# Fitting a minibinder to a kanamycin nucleotidyltransferase C-terminal domain

The surface our binder covers is mostly helical, with aromatic and aliphatic side chains lying beside charged and polar ones. It belongs to a Bacillaceae protein containing a kanamycin nucleotidyltransferase C-terminal domain.

Target: MISKATNIELEWSVKSDVLYTCKVLYDLTNFYEELRETVKEAEELIDLNSLFKDAITDMYEHVYKLFLLSETVTIIAQEARLVAYWAVMSVGLKNKHTFLSSRTMYKECFELDSLSEAFEQRIRGLLSLKTDVQNLKKNVGELWVATLNWAGISKKDLSFL

Starting binder, 63 residues: SEEERKKEIKEEAEKMFKEYKKKNGDGSSESKLKAFKYVLRYLKENGLPPIEAFLFALENYIQ

Predicted complex (target, then binder):
Amino acid sequence: MISKATNIELEWSVKSDVLYTCKVLYDLTNFYEELRETVKEAEELIDLNSLFKDAITDMYEHVYKLFLLSETVTIIAQEARLVAYWAVMSVGLKNKHTFLSSRTMYKECFELDSLSEAFEQRIRGLLSLKTDVQNLKKNVGELWVATLNWAGISKKDLSFL
Amino acid sequence: SEEERKKEIKEEAEKMFKEYKKKNGDGSSESKLKAFKYVLRYLKENGLPPIEAFLFALENYIQ
């Protein structure tokens, strides 16, 4: 109510003042609205494909570390969780879904429309406290291959990694 | 051709992996990982790009 009255008074004040003042104030308001819409359109045109490739790159780094650089159960488990994290981020980006929090993302991601083959089973396997090291490595390897197939990434397209 | 060379290298690597499994027996998690690392080194030393070598070795490991 007060905001409507204030807006009406501003418009009436602009009309009762010099015509140039009215046009300048109106043009300035319209400029800010157009600027806001332009920024929104630019944000919608942010290259989600580039962010997706970044997520796949981070996922790959932890797959690599898990298989080649991780020698203890603790480190392997840590890398497996990081693999799961970036796999979930990649499906979020592909589905244009912003997760509410890092704690809820592992529930939110399973509701998304586009997922790699057996995604939920594999993510739950990576996060399971009952999984041994060899099952973790197998699950990570299978998740990685399924992710490449799902994303349509061929061996030729892996140069970005 | 380069693709024929890569194919021959991958075929030899797959043979090496299978022979390693026979020689070291079934089911040892440690011996599978050693075979994976051995095949990966072979592929890299023969000029496969690191990512292609890793992917191929990984595909053999999970089978």

Every structure and outcome here comes from a computational model, so treat the effects as plausible but untested. Each design mutates the parent, the best binder so far, and replaces it only if predicted to improve on it.

## 1. L33S

Which binds the target more tightly, L33S or the starting binder?

Prediction: L33S, which becomes the parent. The starting binder has no reliable placement, whereas Ser33, in binder helix 2, hydrogen-bonds to target Lys137. A small hydroxyl may suit this charged neighbor better than leucine does.

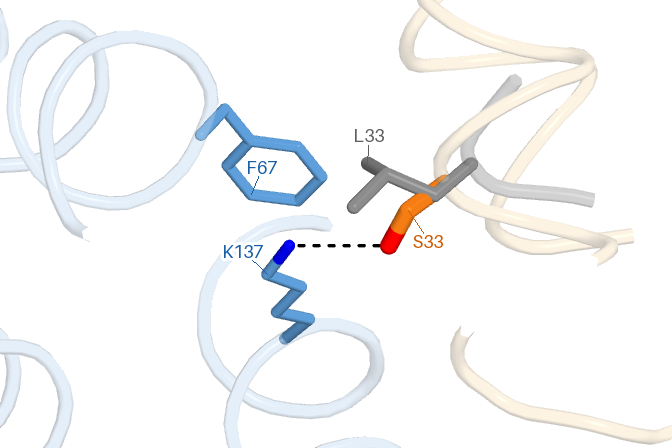
L33S near target Phe67 and Lys137, with the old side chain gray, the new one orange and target residues blue. These views use one predicted model apiece and draw its polar contacts as dashes; the description keeps to bonds found in a majority of the models.

## 2. F36K/I62E

Does F36K/I62E damage the interface?

Prediction: Yes, severely, and the model cannot place the binder with confidence. In the parent, Phe36 rests on target Phe67 and Leu68, and Ile62, in helix 3, on target Lys138, Gly141 and Glu142. Either new charge could disrupt that packing.

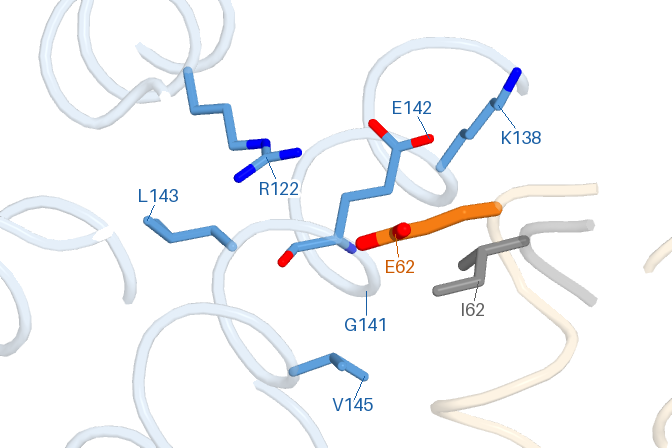
I62E laid onto the parent's pose, near target Lys138, Gly141 and Glu142.

## 3. L40F/F54I

Does L40F/F54I weaken binding?

Prediction: Yes, and the pose becomes uncertain. The parent's Leu40 touches only target Leu68, but its Phe54 spans target Tyr60, Val63, Tyr64, Phe67 and Leu68. Isoleucine may be too small for that patch, though the two mutations are not separated.

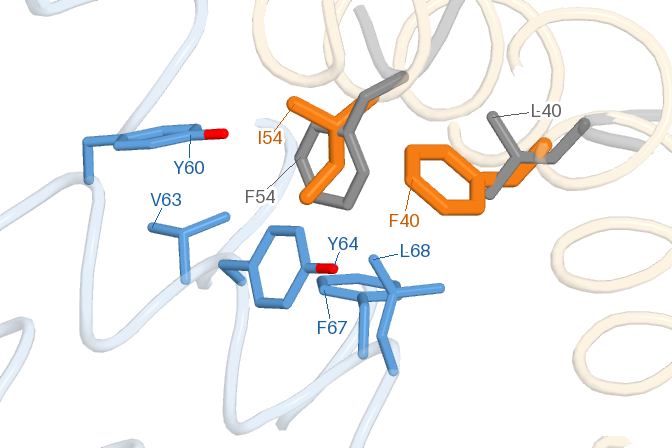
F54I and L40F beside target Tyr60, Tyr64, Phe67 and Leu68.

## 4. L55Y/I62T

Is L55Y/I62T going to bind worse?

Prediction: Yes, far worse, with no dependable pose. The parent's Leu55 sits against target Trp144, Lys155 and Leu158. Tyrosine may crowd that spot, while threonine offers less nonpolar surface at binder position 62.

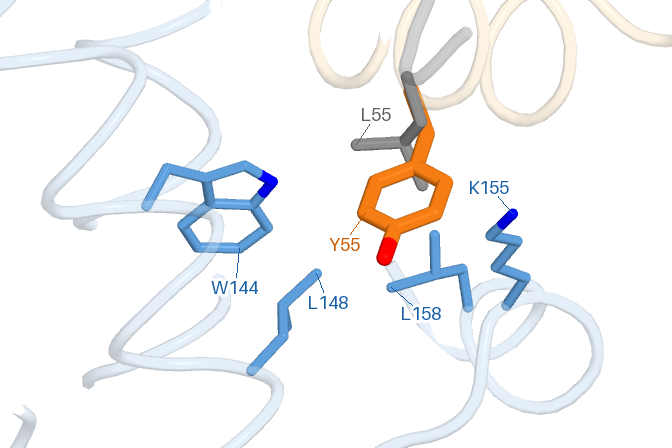
L55Y among target Trp144, Leu148, Lys155 and Leu158.

## 5. L40E

Does L40E leave the target more firmly bound?

Prediction: Yes, and it becomes the parent. Glu40 lies against target Leu68 as leucine did, while binder Leu55 loses touch with target Trp144. These contacts do not explain the gain.

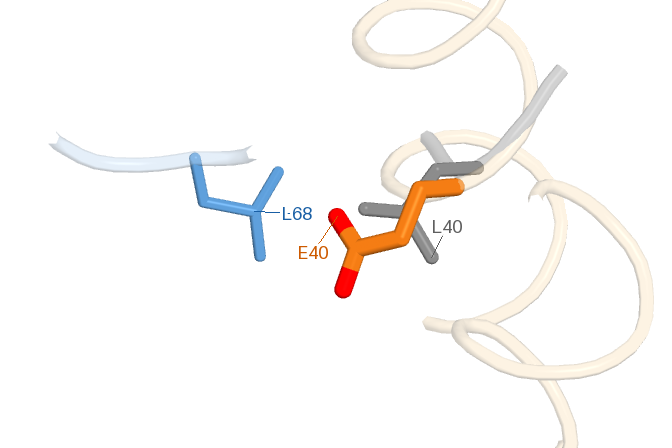
L40E next to target Leu68.

## 6. F54L/Y61F

Compare F54L/Y61F with the parent: which binds more tightly?

Prediction: The parent, by far, and the variant's placement is unsure. Leucine removes the broad ring at binder position 54. Tyr61, which leans on target Phe67 and Lys137 in the parent, loses its hydroxyl. Either change could be responsible.

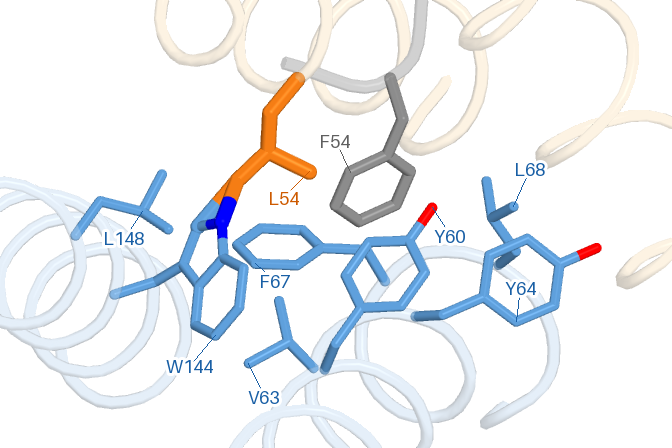
F54L facing target Tyr60, Val63, Tyr64, Phe67 and Leu68.

## 7. G27N/S29E/S31A/E40F

Would you say G27N/S29E/S31A/E40F harms the interface?

Prediction: No, binding likely benefits, and all four mutations carry forward. In a binder loop, Gly27 only grazed target Gln134, but Asn27 makes a backbone hydrogen bond to it. Ser29 touched just that glutamine; Glu29 adds target Val133 and Lys137, forming a salt bridge with the lysine. Phe40 reaches target Tyr64 as well as Leu68, and binder position 31 still has no lasting contact. No single mutation can take the credit.

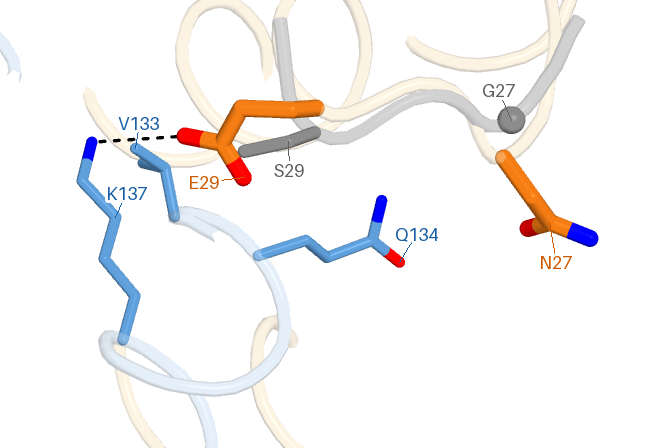
S29E and G27N near target Val133, Gln134 and Lys137.

## 8. M16K/F17Y/F36S/L58V

Is binding weakened by M16K/F17Y/F36S/L58V?

Prediction: Yes, greatly. Ser36 gives up target Phe67 and Leu68. Val58 keeps target Phe67 and Gly141 but misses Trp144, which leucine reached. Lost hydrophobic packing is a likely cause, although the helix 1 mutations, with no steady target contact before or after, could disturb the fold.

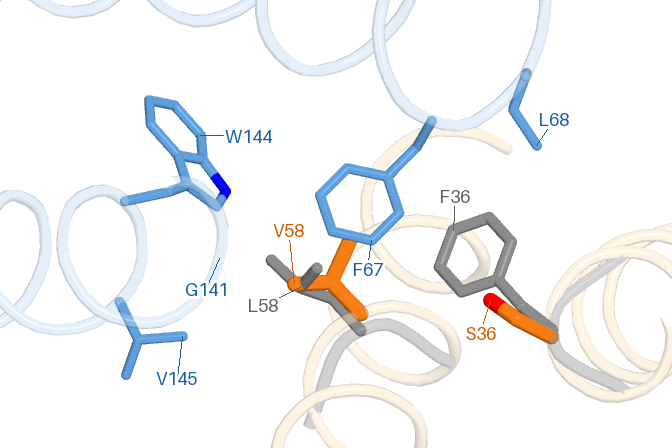
L58V and F36S by target Phe67, Leu68, Gly141 and Trp144.

## 9. E29K

Will E29K bind the target worse?

Prediction: Yes, much worse. Lys29 keeps target Gln134 and pairs with target Asp132, but loses Val133 and the Lys137 salt bridge. Binder Asn27 also loses its hydrogen bond, while Ile62 gains target Val145. One salt bridge apparently cannot stand in for another, perhaps because target Lys137 repels the new charge.

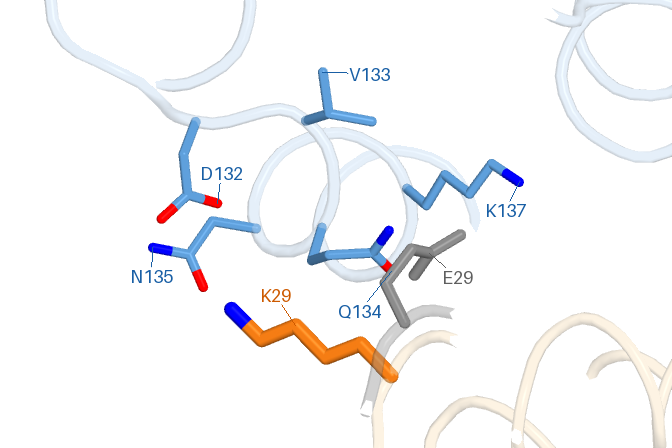
E29K near target Asp132, Gln134 and Lys137.

## 10. F36I/I51L

I'm curious: does F36I/I51L hold the target more firmly?

Prediction: No, far less firmly. Ile36 retains target Phe67 but drops Leu68, while Leu51 keeps isoleucine's target partners, Tyr60, Leu158 and Leu161. Elsewhere, binder Asn27 loses its hydrogen bond, Glu29 stops packing on target Val133 and Lys137, and Ile62 picks up target Val145. Losing the ring at 36 may shift the binder, but that mutation is not isolated.

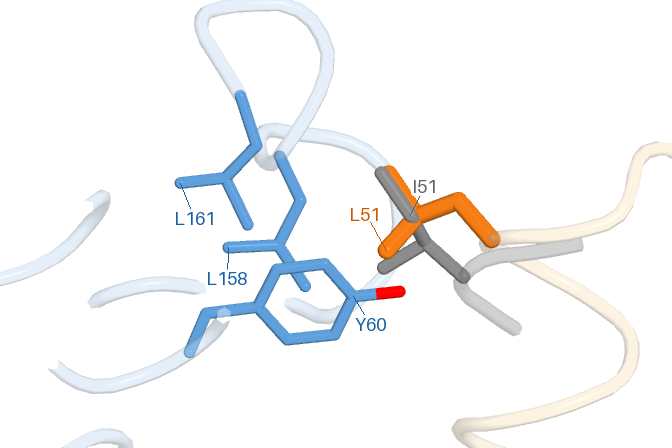
I51L against target Tyr60, Leu158 and Leu161.

## 11. E29F

Which is the tighter binder, E29F or the parent?

Prediction: The parent. Phe29 covers the same target residues, Val133, Gln134 and Lys137, but cannot form the salt bridge. Neutral is worse and positive far worse, which suggests that the negative charge itself matters.

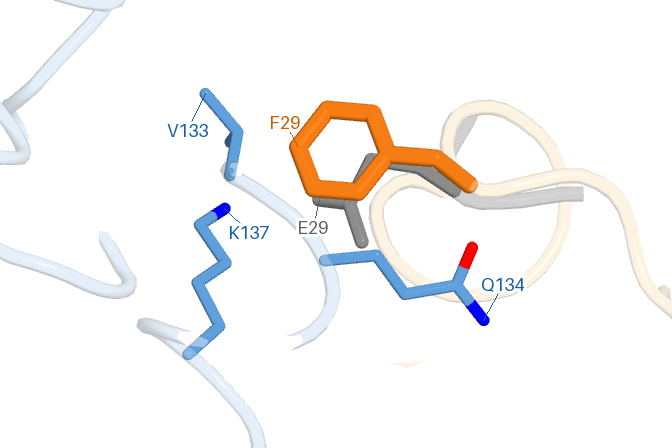
E29F over target Val133, Gln134 and Lys137.

## 12. F40Y

Can you tell whether F40Y damages the interface?

Prediction: Binding likely holds about level, so the parent stays. Tyr40 keeps target Leu68 and lets go of Tyr64, suggesting that the second contact is dispensable.

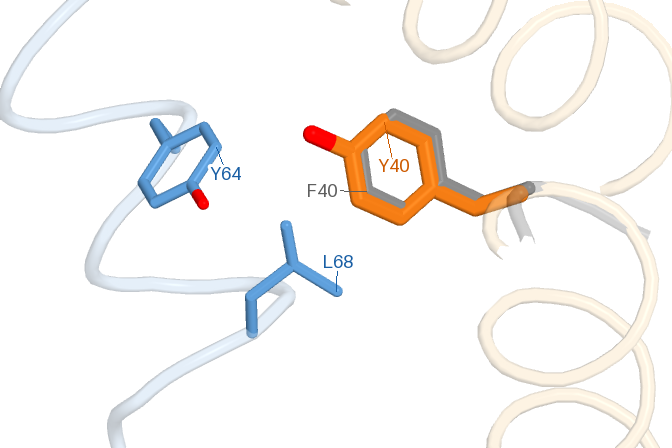
F40Y beside target Tyr64 and Leu68.

## 13. S33E/F54Y

Does S33E/F54Y weaken binding?

Prediction: Yes, sharply, leaving no trustworthy pose. In this parent, Ser33 only brushes target Lys137, and glutamate may be too bulky there. Tyr54 could push a hydroxyl into the hydrophobic patch that phenylalanine fills. We cannot tell which matters more.

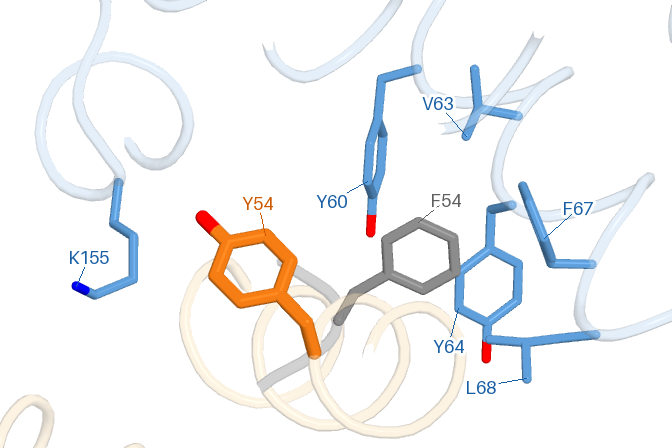
F54Y among target Tyr60, Val63, Tyr64, Phe67 and Leu68.

## 14. Y61W

Is Y61W going to bind worse?

Prediction: Yes, worse. Trp61 keeps tyrosine's contacts with target Phe67 and Lys137 and even adds Lys138. The contacts do not account for the loss, though the larger ring may fit awkwardly.

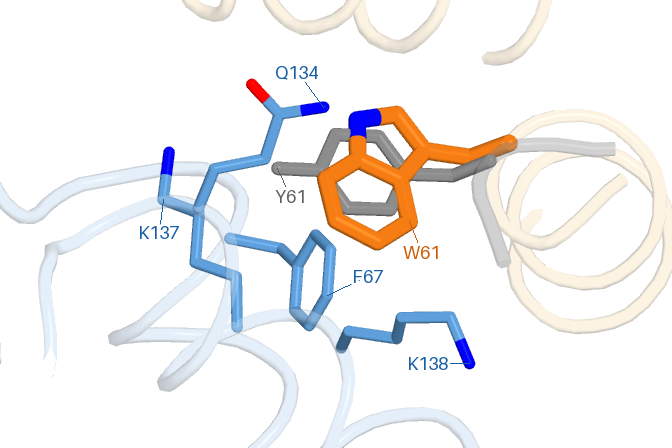
Y61W near target Phe67, Lys137 and Lys138.

## 15. S28D/E29A/F40W/L58E

Might S28D/E29A/F40W/L58E leave the target more firmly bound?

Prediction: No, much less firmly, and the pose is in doubt. Asp28 replaces a loop serine that skimmed target Gln134, Ala29 cannot make the salt bridge, and Trp40 adds bulk. Glu58 brings charge to where leucine met target Phe67, Gly141 and Trp144. Several of these could hurt.

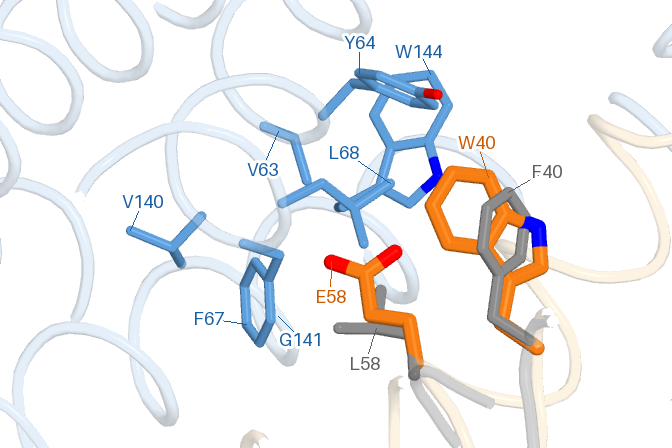
L58E and F40W laid onto the parent's pose, near target Tyr64, Phe67, Leu68 and Trp144.

## 16. K10Y/I51P

Compare K10Y/I51P with the parent: which binds more tightly?

Prediction: K10Y/I51P, and both mutations are kept. Lys10, in binder helix 1, sat near the like-charged target Lys155; Tyr10 is neutral and scarcely touches it. Pro51 preserves the packing on target Tyr60, Leu158 and Leu161, and proline often suits the start of a helix. Less repulsion, more rigidity or both may explain the gain.

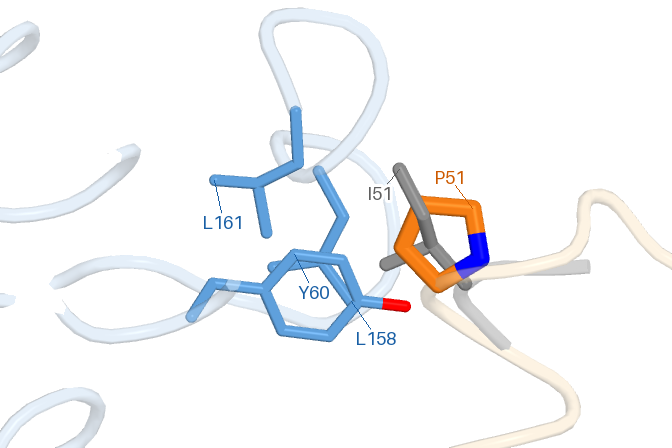
I51P against target Tyr60, Leu158 and Leu161.

## What this target wants

Design 16 is the best overall, predicted to bind far better than the start and with a confidently modelled interface. It carries K10Y/G27N/S29E/S31A/L33S/L40F/I51P.

Final binder: SEEERKKEIYEEAEKMFKEYKKKNGDNSEEAKSKAFKYVFRYLKENGLPPPEAFLFALENYIQ

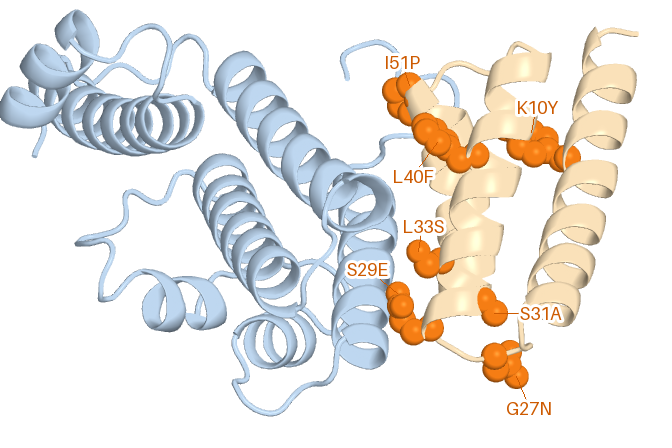
The final complex, with the target pale blue, the binder pale orange and side chains that differ from the start as orange spheres.

The predictions favor a hydrophobic center, with binder Phe36, Phe54 and Leu58 gathered around target Phe67. Binder Pro51, Leu55 and Ile62 extend the packing along helix 3. Every design that replaces residue 36, 54, 55, 58 or 62 fares worse, though always with other mutations present.

Single mutations give firmer guidance. Binder position 29 favors a negative side chain facing target Lys137, and position 61 prefers tyrosine to tryptophan. Position 40 is more tolerant: glutamate beats leucine, and tyrosine matches phenylalanine. Serine improves on leucine at 33, although its hydrogen bond does not persist.

At the rim, the final model has a backbone hydrogen bond from binder Asn27 to target Gln134 and a salt bridge from binder Glu59 to target Lys155. The predictions argue against smaller or more polar residues in the center, against a positive charge at binder position 29, and, more tentatively, against one at 10.